# Designing a minibinder for a PIN domain-containing protein

The target is a PIN domain-containing protein from the TACK group.

Target sequence: MVASQKKKEPLKLILDSNSFFIPLEFKIDIFEELKKLLNRNIEFILLSPVKQELEVLSRKNISKKSRYAKFALQLSEKCKTVSIKDFGEPVDDLILRIAKEWNTPVFTNDRTLKKRLRDISVPVIYLRQKSRLDVDGSIS

Starting binder sequence: SEEERNQAEIDAGEAKLSLQQKKDTFRTMAGIFFRPNPNADQSPEAVAARHAKKRRLMRELAAVLLEEQEEEEAAQQ

Backbone model:
Amino acid sequence: MVASQKKKEPLKLILDSNSFFIPLEFKIDIFEELKKLLNRNIEFILLSPVKQELEVLSRKNISKKSRYAKFALQLSEKCKTVSIKDFGEPVDDLILRIAKEWNTPVFTNDRTLKKRLRDISVPVIYLRQKSRLDVDGSIS
Amino acid sequence: SEEERNQAEIDAGEAKLSLQQKKDTFRTMAGIFFRPNPNADQSPEAVAARHAKKRRLMRELAAVLLEEQEEEEAAQQ
């Protein structure tokens, strides 16, 4: 028997809420850029508390951010929303817990969250120089 | 005068290029935000709701992009 090295399973990637603001702000198609950067099929994961955070932002009527959040929420429909048990923890702490538990990389534009993820050896995709996506860590 | 006519031709050319650039930017951004979702609910009610939402967001996208351009032009003065 010949062992097959081909994997049909897509790479799972967790997206932080801030990452959905990149396309309108910087005119970048994050999904196409992620596919080009990682050169594989990707399953884009949206944790249910992160989606709820976007929904709350989209309903606030006090800034340009609420207008942009409506587009971020529309864009988030390209992701698979996964229901996650919420222990009352902050969303960033939830992302850290789930990313480590699933051994799954995270796409975020939040420098503080990026540092925390790297401190626990979770690979991070981030926006570099307001123009391109890059990886910090190893994605296998 | 010949100089006034030449300047008008230059101004018209710049206006046509500016309009085409706005159309290209809008089409690019609309393609990012409104790409079809093959897993979406295909019931007539869900389809109608998505089309109505798309129309509203398309108008808002045009407004946002225009406001950004006006702000950039003002900042360059």

Every structure and outcome here is a computed prediction rather than a laboratory measurement.

## Nonpolar positions on binder helices 2 and 3

The starting binder serves as the reference. The design with M to R at position 29, in helix 2, is predicted to be a far weaker binder. M29 rests against target L24 and K27, whereas the arginine design has no reliable placement. A positive charge probably suits neither the nonpolar leucine nor the positive lysine.

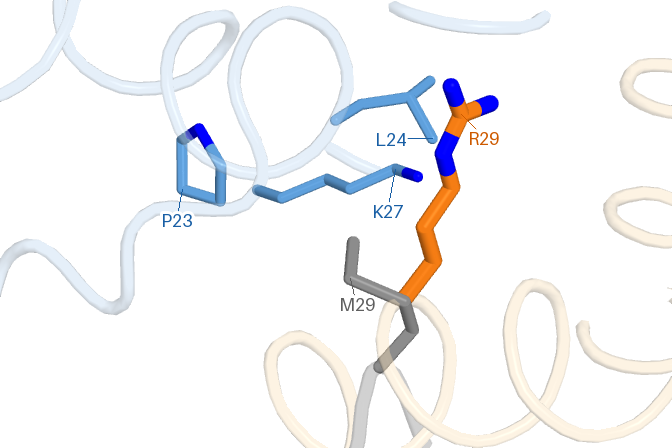
M to R at position 29, with the old side chain gray, the new one orange and target P23, L24 and K27 blue. The close-ups each come from a single predicted structure, whose polar contacts are dashed; the description keeps to bonds found in a majority of the models.

With L to E at position 61, in helix 3, the complex is expected to form much less readily. L61 lies against target F71, and with glutamate the binding geometry becomes uncertain. Burying a carboxylate beside an aromatic ring is likely costly.

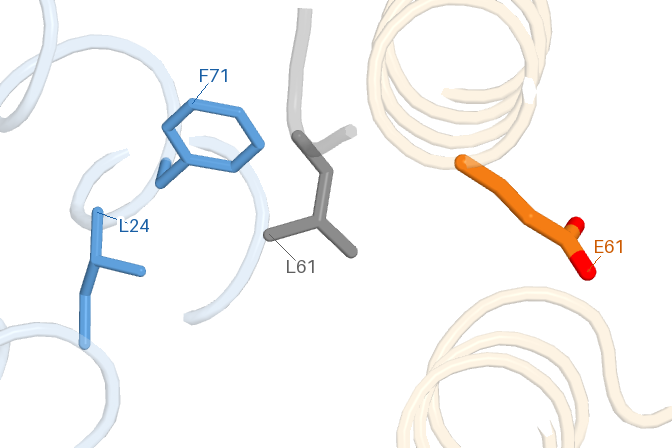
L to E at position 61, overlaid on the reference pose near target L24 and F71.

Built into the reference, A to N at position 63 roughly preserves predicted binding. Both side chains only graze target R67, suggesting that this helix 3 site is peripheral. The edit is not kept.

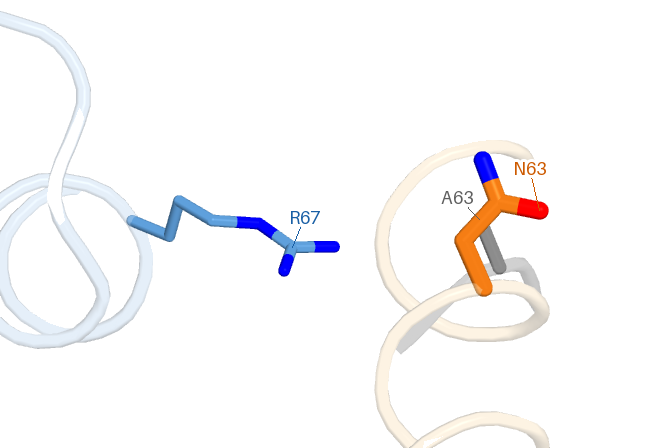
A to N at position 63, beside target R67.

L to M at position 65, in helix 3, is a large loss for predicted binding. Leucine brushes target L24 and K27, and methionine only K27. Elsewhere, binder M29 gains target P23 while binder F33 loses target L24. These small changes do not explain so large a drop.

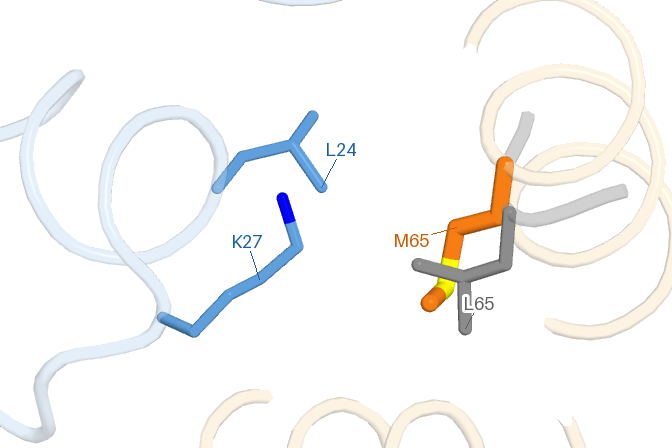
L to M at position 65, near target L24 and K27.

Following V to L at position 64, modelled binding is essentially unaltered. Valine reaches from helix 3 to target L24 and Y68, while leucine meets target R67, Y68 and F71. One set of packing contacts seems to substitute for the other, and the reference keeps valine.

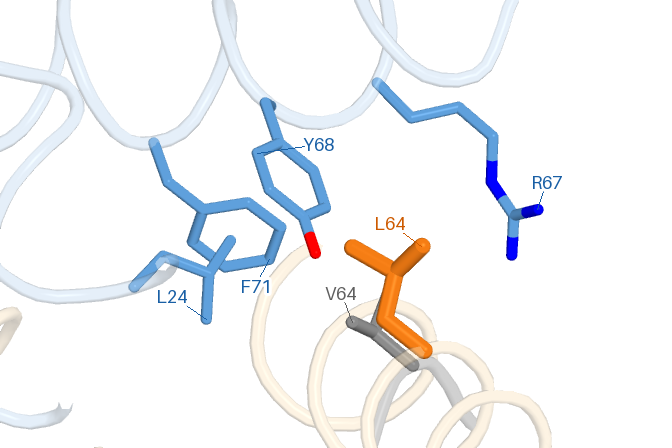
V to L at position 64, with target L24, R67, Y68 and F71.

The design with I to H at position 32, in helix 2, is predicted to bind far more weakly than the reference. I32 sits against target D29, but the histidine design cannot be placed with confidence. A flat, polar ring may fit poorly where a branched hydrocarbon sits.

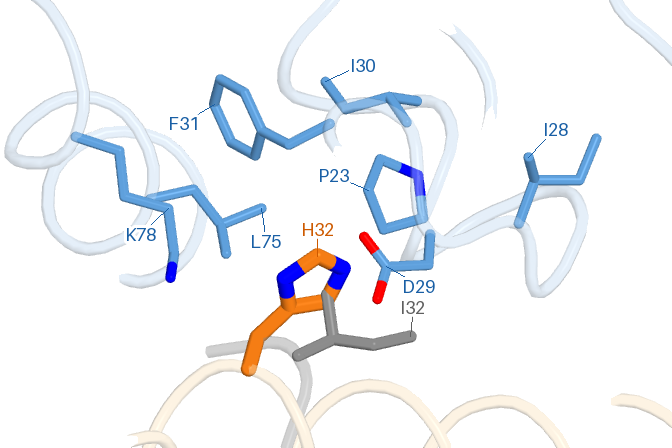
I to H at position 32, among target P23, D29, F31, L75 and K78.

If the binder instead takes I to R at position 32, the complex is expected to form far less readily. Arginine could in principle pair with target D29, which isoleucine touches, yet no dependable pose emerges. Shape and nonpolar character appear to matter more here than a nearby opposite charge.

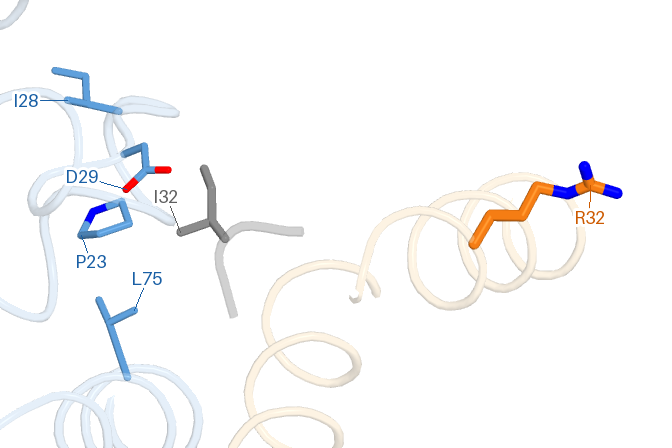
I to R at position 32, overlaid on the reference pose near target P23, I28, D29 and L75.

## Helix 3 near target L24 and K27

Introducing L to V at position 65 sharply loosens predicted binding. L65 only skims target L24 and K27, so direct contacts do not account for the valine design's uncertain placement. Since methionine also fares badly, leucine's particular shape may help hold the binder's own helices together.

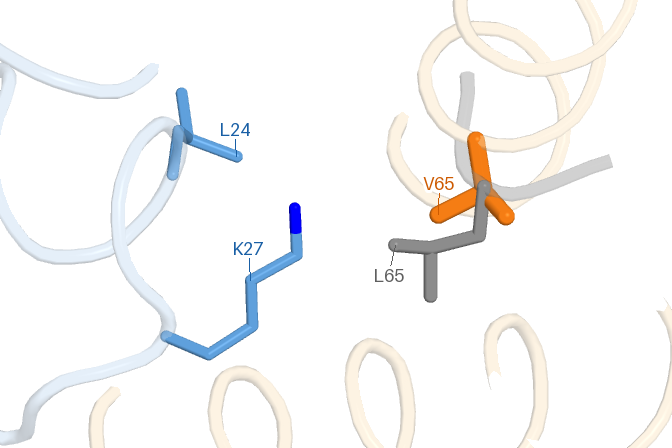
L to V at position 65, near target L24 and K27.

E to Q at position 68 is a gain for predicted binding. E68 forms a salt bridge with target K27 and a hydrogen bond to target Y68. Glutamine hydrogen-bonds to both and also to the backbone of target L24. Its amide can donate hydrogen bonds as well as accept them, which may outweigh the lost charge. This design becomes the reference.

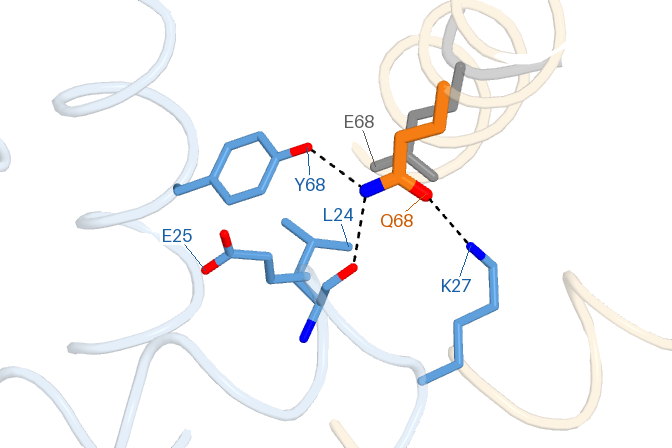
E to Q at position 68, with target L24, E25, K27 and Y68.

## Around target P23 and F71

After I to Y at position 32, computed binding is greatly reduced. In the new reference, I32 touches target D29 and makes a backbone hydrogen bond with target K78, while the tyrosine design has no trustworthy pose. Like histidine and arginine, tyrosine brings a polar group and a different shape to a site that seems to want a compact aliphatic residue.

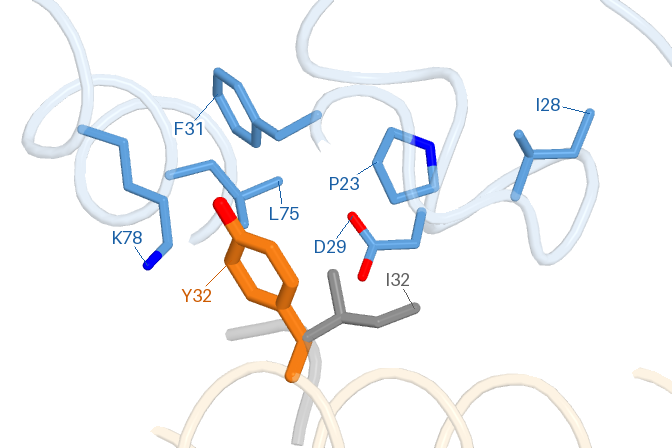
I to Y at position 32, among target P23, D29, F31, L75 and K78.

M to R at position 29, now alongside binder Q68, again gives a far weaker predicted binder. Methionine still contacts target L24 and K27, and arginine again leaves the placement unresolved. The repeat supports a need for an uncharged side chain here.

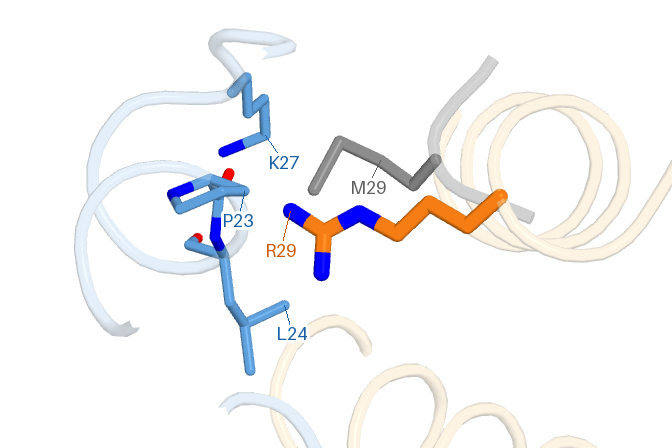
M to R at position 29, overlaid on the reference pose near target P23, L24 and K27.

With E to T at position 60, in helix 3, the complex is predicted to form much less readily. E60 makes a salt bridge with target R67 and leans on target F71. Threonine, short and neutral, probably cannot do both jobs, and its design finds no convincing pose.

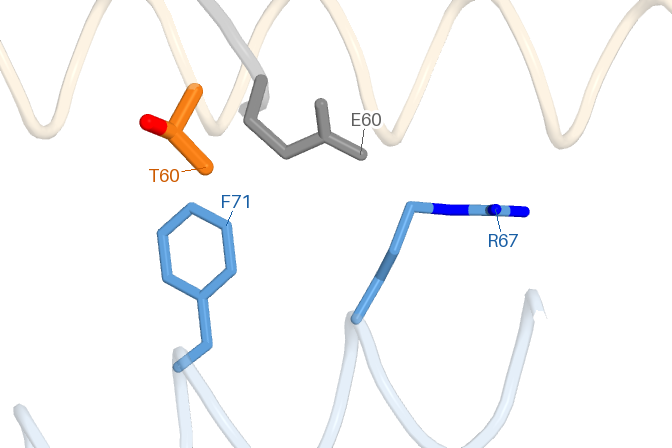
E to T at position 60, with target R67 and F71.

Made in the reference, F to A at position 33 greatly loosens modelled binding. From helix 2, F33 nestles among target P23, L24, F71 and L75 and makes a backbone hydrogen bond with target Q74. The alanine design cannot be positioned reliably, presumably because a methyl group leaves this hydrophobic patch unfilled.

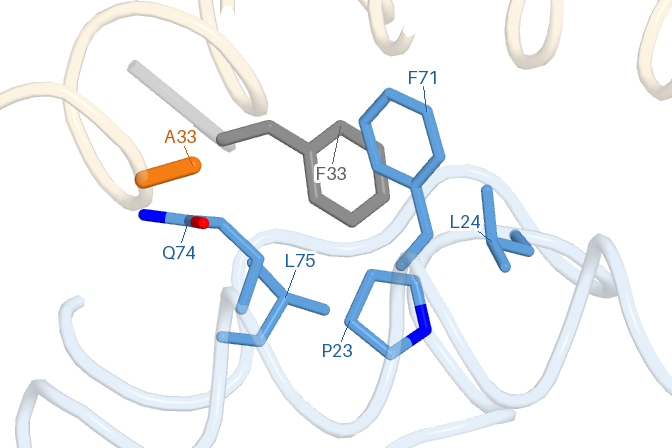
F to A at position 33, among target P23, L24, F71, Q74 and L75.

## Helix 2 near target K27 and helix 3 near target F71

T to I at position 28, in helix 2, is a predicted gain for binding. Threonine has no consistent target contact, whereas isoleucine packs against target P23 and K27. The pose also shifts: binder D24 reaches target K27, binder T25 moves from target K27 to L24, binder M29 trades target K27 for P23, and binder F33 loses target L24. The benefit may come from the added nonpolar surface, the reseating or both. This design, which retains Q68, becomes the reference.

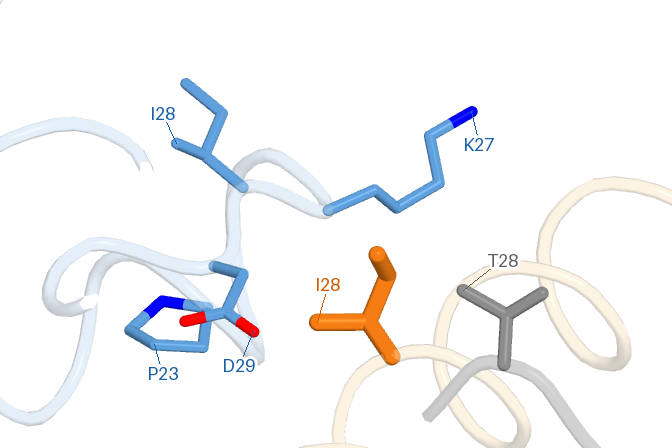
T to I at binder position 28, with target P23, K27, I28 and D29.

Following Q to S at position 21, earlier in helix 2, predicted binding is about the same. Either residue makes only glancing contact with target K27, which probably explains the tolerance. Binder E60 adds packing against target K70 without evident benefit, and the edit is not carried forward.

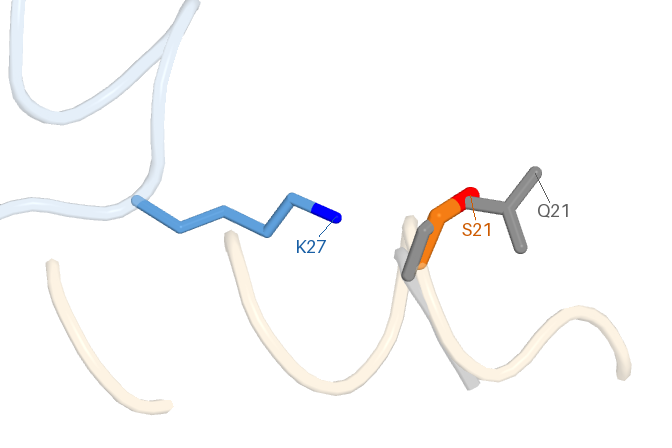
Q to S at position 21, near target K27.

The design with V to I at position 64 is predicted to bind much like the reference. Valine now contacts target Y68 and F71, and isoleucine keeps only F71. Binder L61 gains target L24, while binder Q68 loses its packing against target Y68. As with leucine, the changes appear to balance, and valine stays.

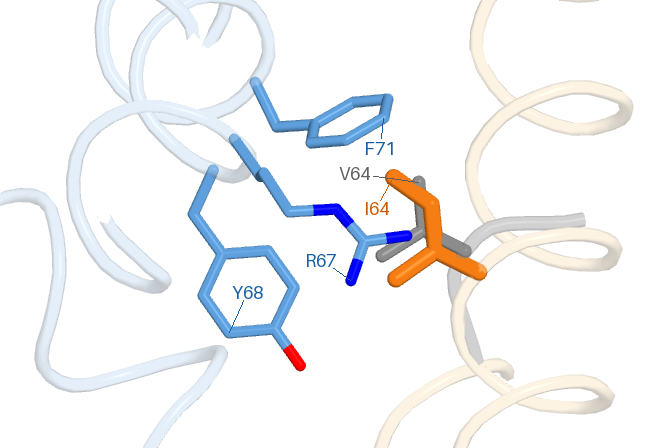
V to I at position 64, with target R67, Y68 and F71.

If the binder takes E to L at position 60, the complex is expected to form far less readily. Glutamate now pairs with target K70 and touches target F71. Leucine packs against target R67, K70 and F71 but cannot form a salt bridge. Among other shifts, binder M29 loses target L75, and binder R35 comes close to the like-charged target K78. Together with the threonine result, this suggests that the negative charge matters.

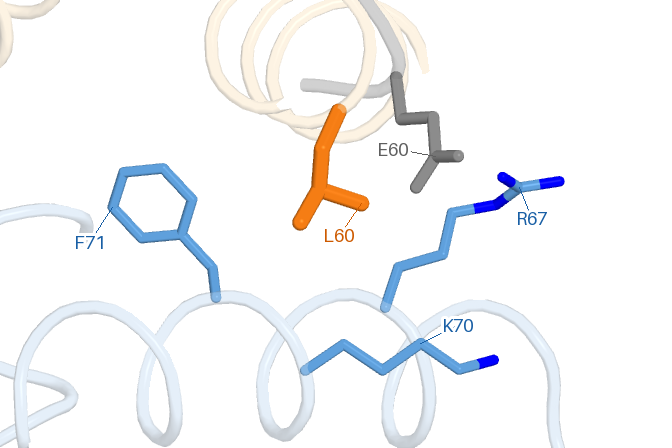
E to L at position 60, with target R67, K70 and F71.

Placed in the reference, I to E at position 28 loosens predicted binding. Isoleucine's packing against target P23 and K27 disappears, and glutamate finds no lasting partner despite the nearby lysine. The neighbouring contacts that shift with isoleucine revert, suggesting that nonpolar packing here holds helix 2 in its new seat. The edit is dropped.

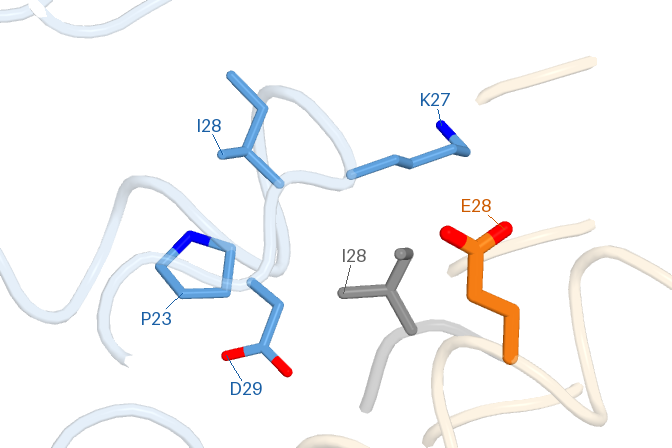
I to E at binder position 28, with target P23, K27, I28 and D29.

## The whole interface

The best design carries E to Q at position 68 and T to I at position 28. It is predicted to bind far better than the starting binder, and its interface is modelled with confidence.

Final binder sequence: SEEERNQAEIDAGEAKLSLQQKKDTFRIMAGIFFRPNPNADQSPEAVAARHAKKRRLMRELAAVLLEQQEEEEAAQQ

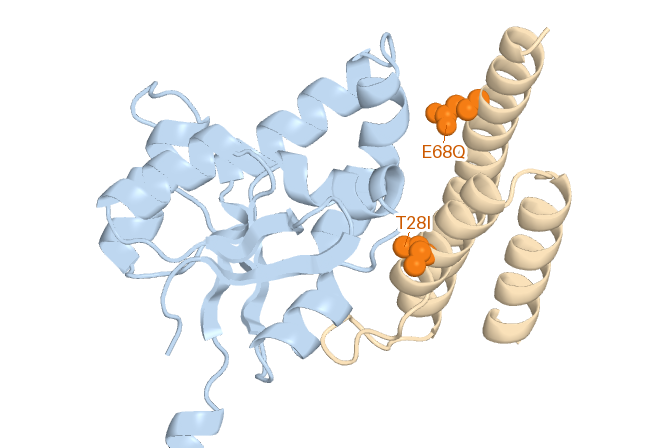
The final complex, with the target pale blue, the binder pale orange and the edited binder side chains I28 and Q68 as orange spheres.

The predictions favor a nonpolar face, built from two helices, that covers target P23, L24, F71 and L75. On binder helix 2, that means an aliphatic residue at position 28, methionine at 29, isoleucine at 32 and a large hydrophobic ring at 33. On helix 3, binder L57, L61 and V64 gather around target F71. Position 64 accepts valine, leucine or isoleucine about equally.

Around this core, the predictions favor matched polar partners: glutamate at binder position 60, facing target R67 and K70, and glutamine over glutamate at 68, hydrogen-bonded to target Y68. The final model also has salt bridges from binder R35 to target D29 and E32, binder K53 to target E77, and binder E67 to target R67, though no edit tests them.

The changes to avoid are charged residues at binder positions 28, 29, 32 and 61, polar rings at 32, a small residue at 33 and loss of the acid at 60. Light contact does not guarantee freedom to edit: positions 21 and 63 tolerate the substitutions tried, but the predictions strongly favor keeping leucine at 65.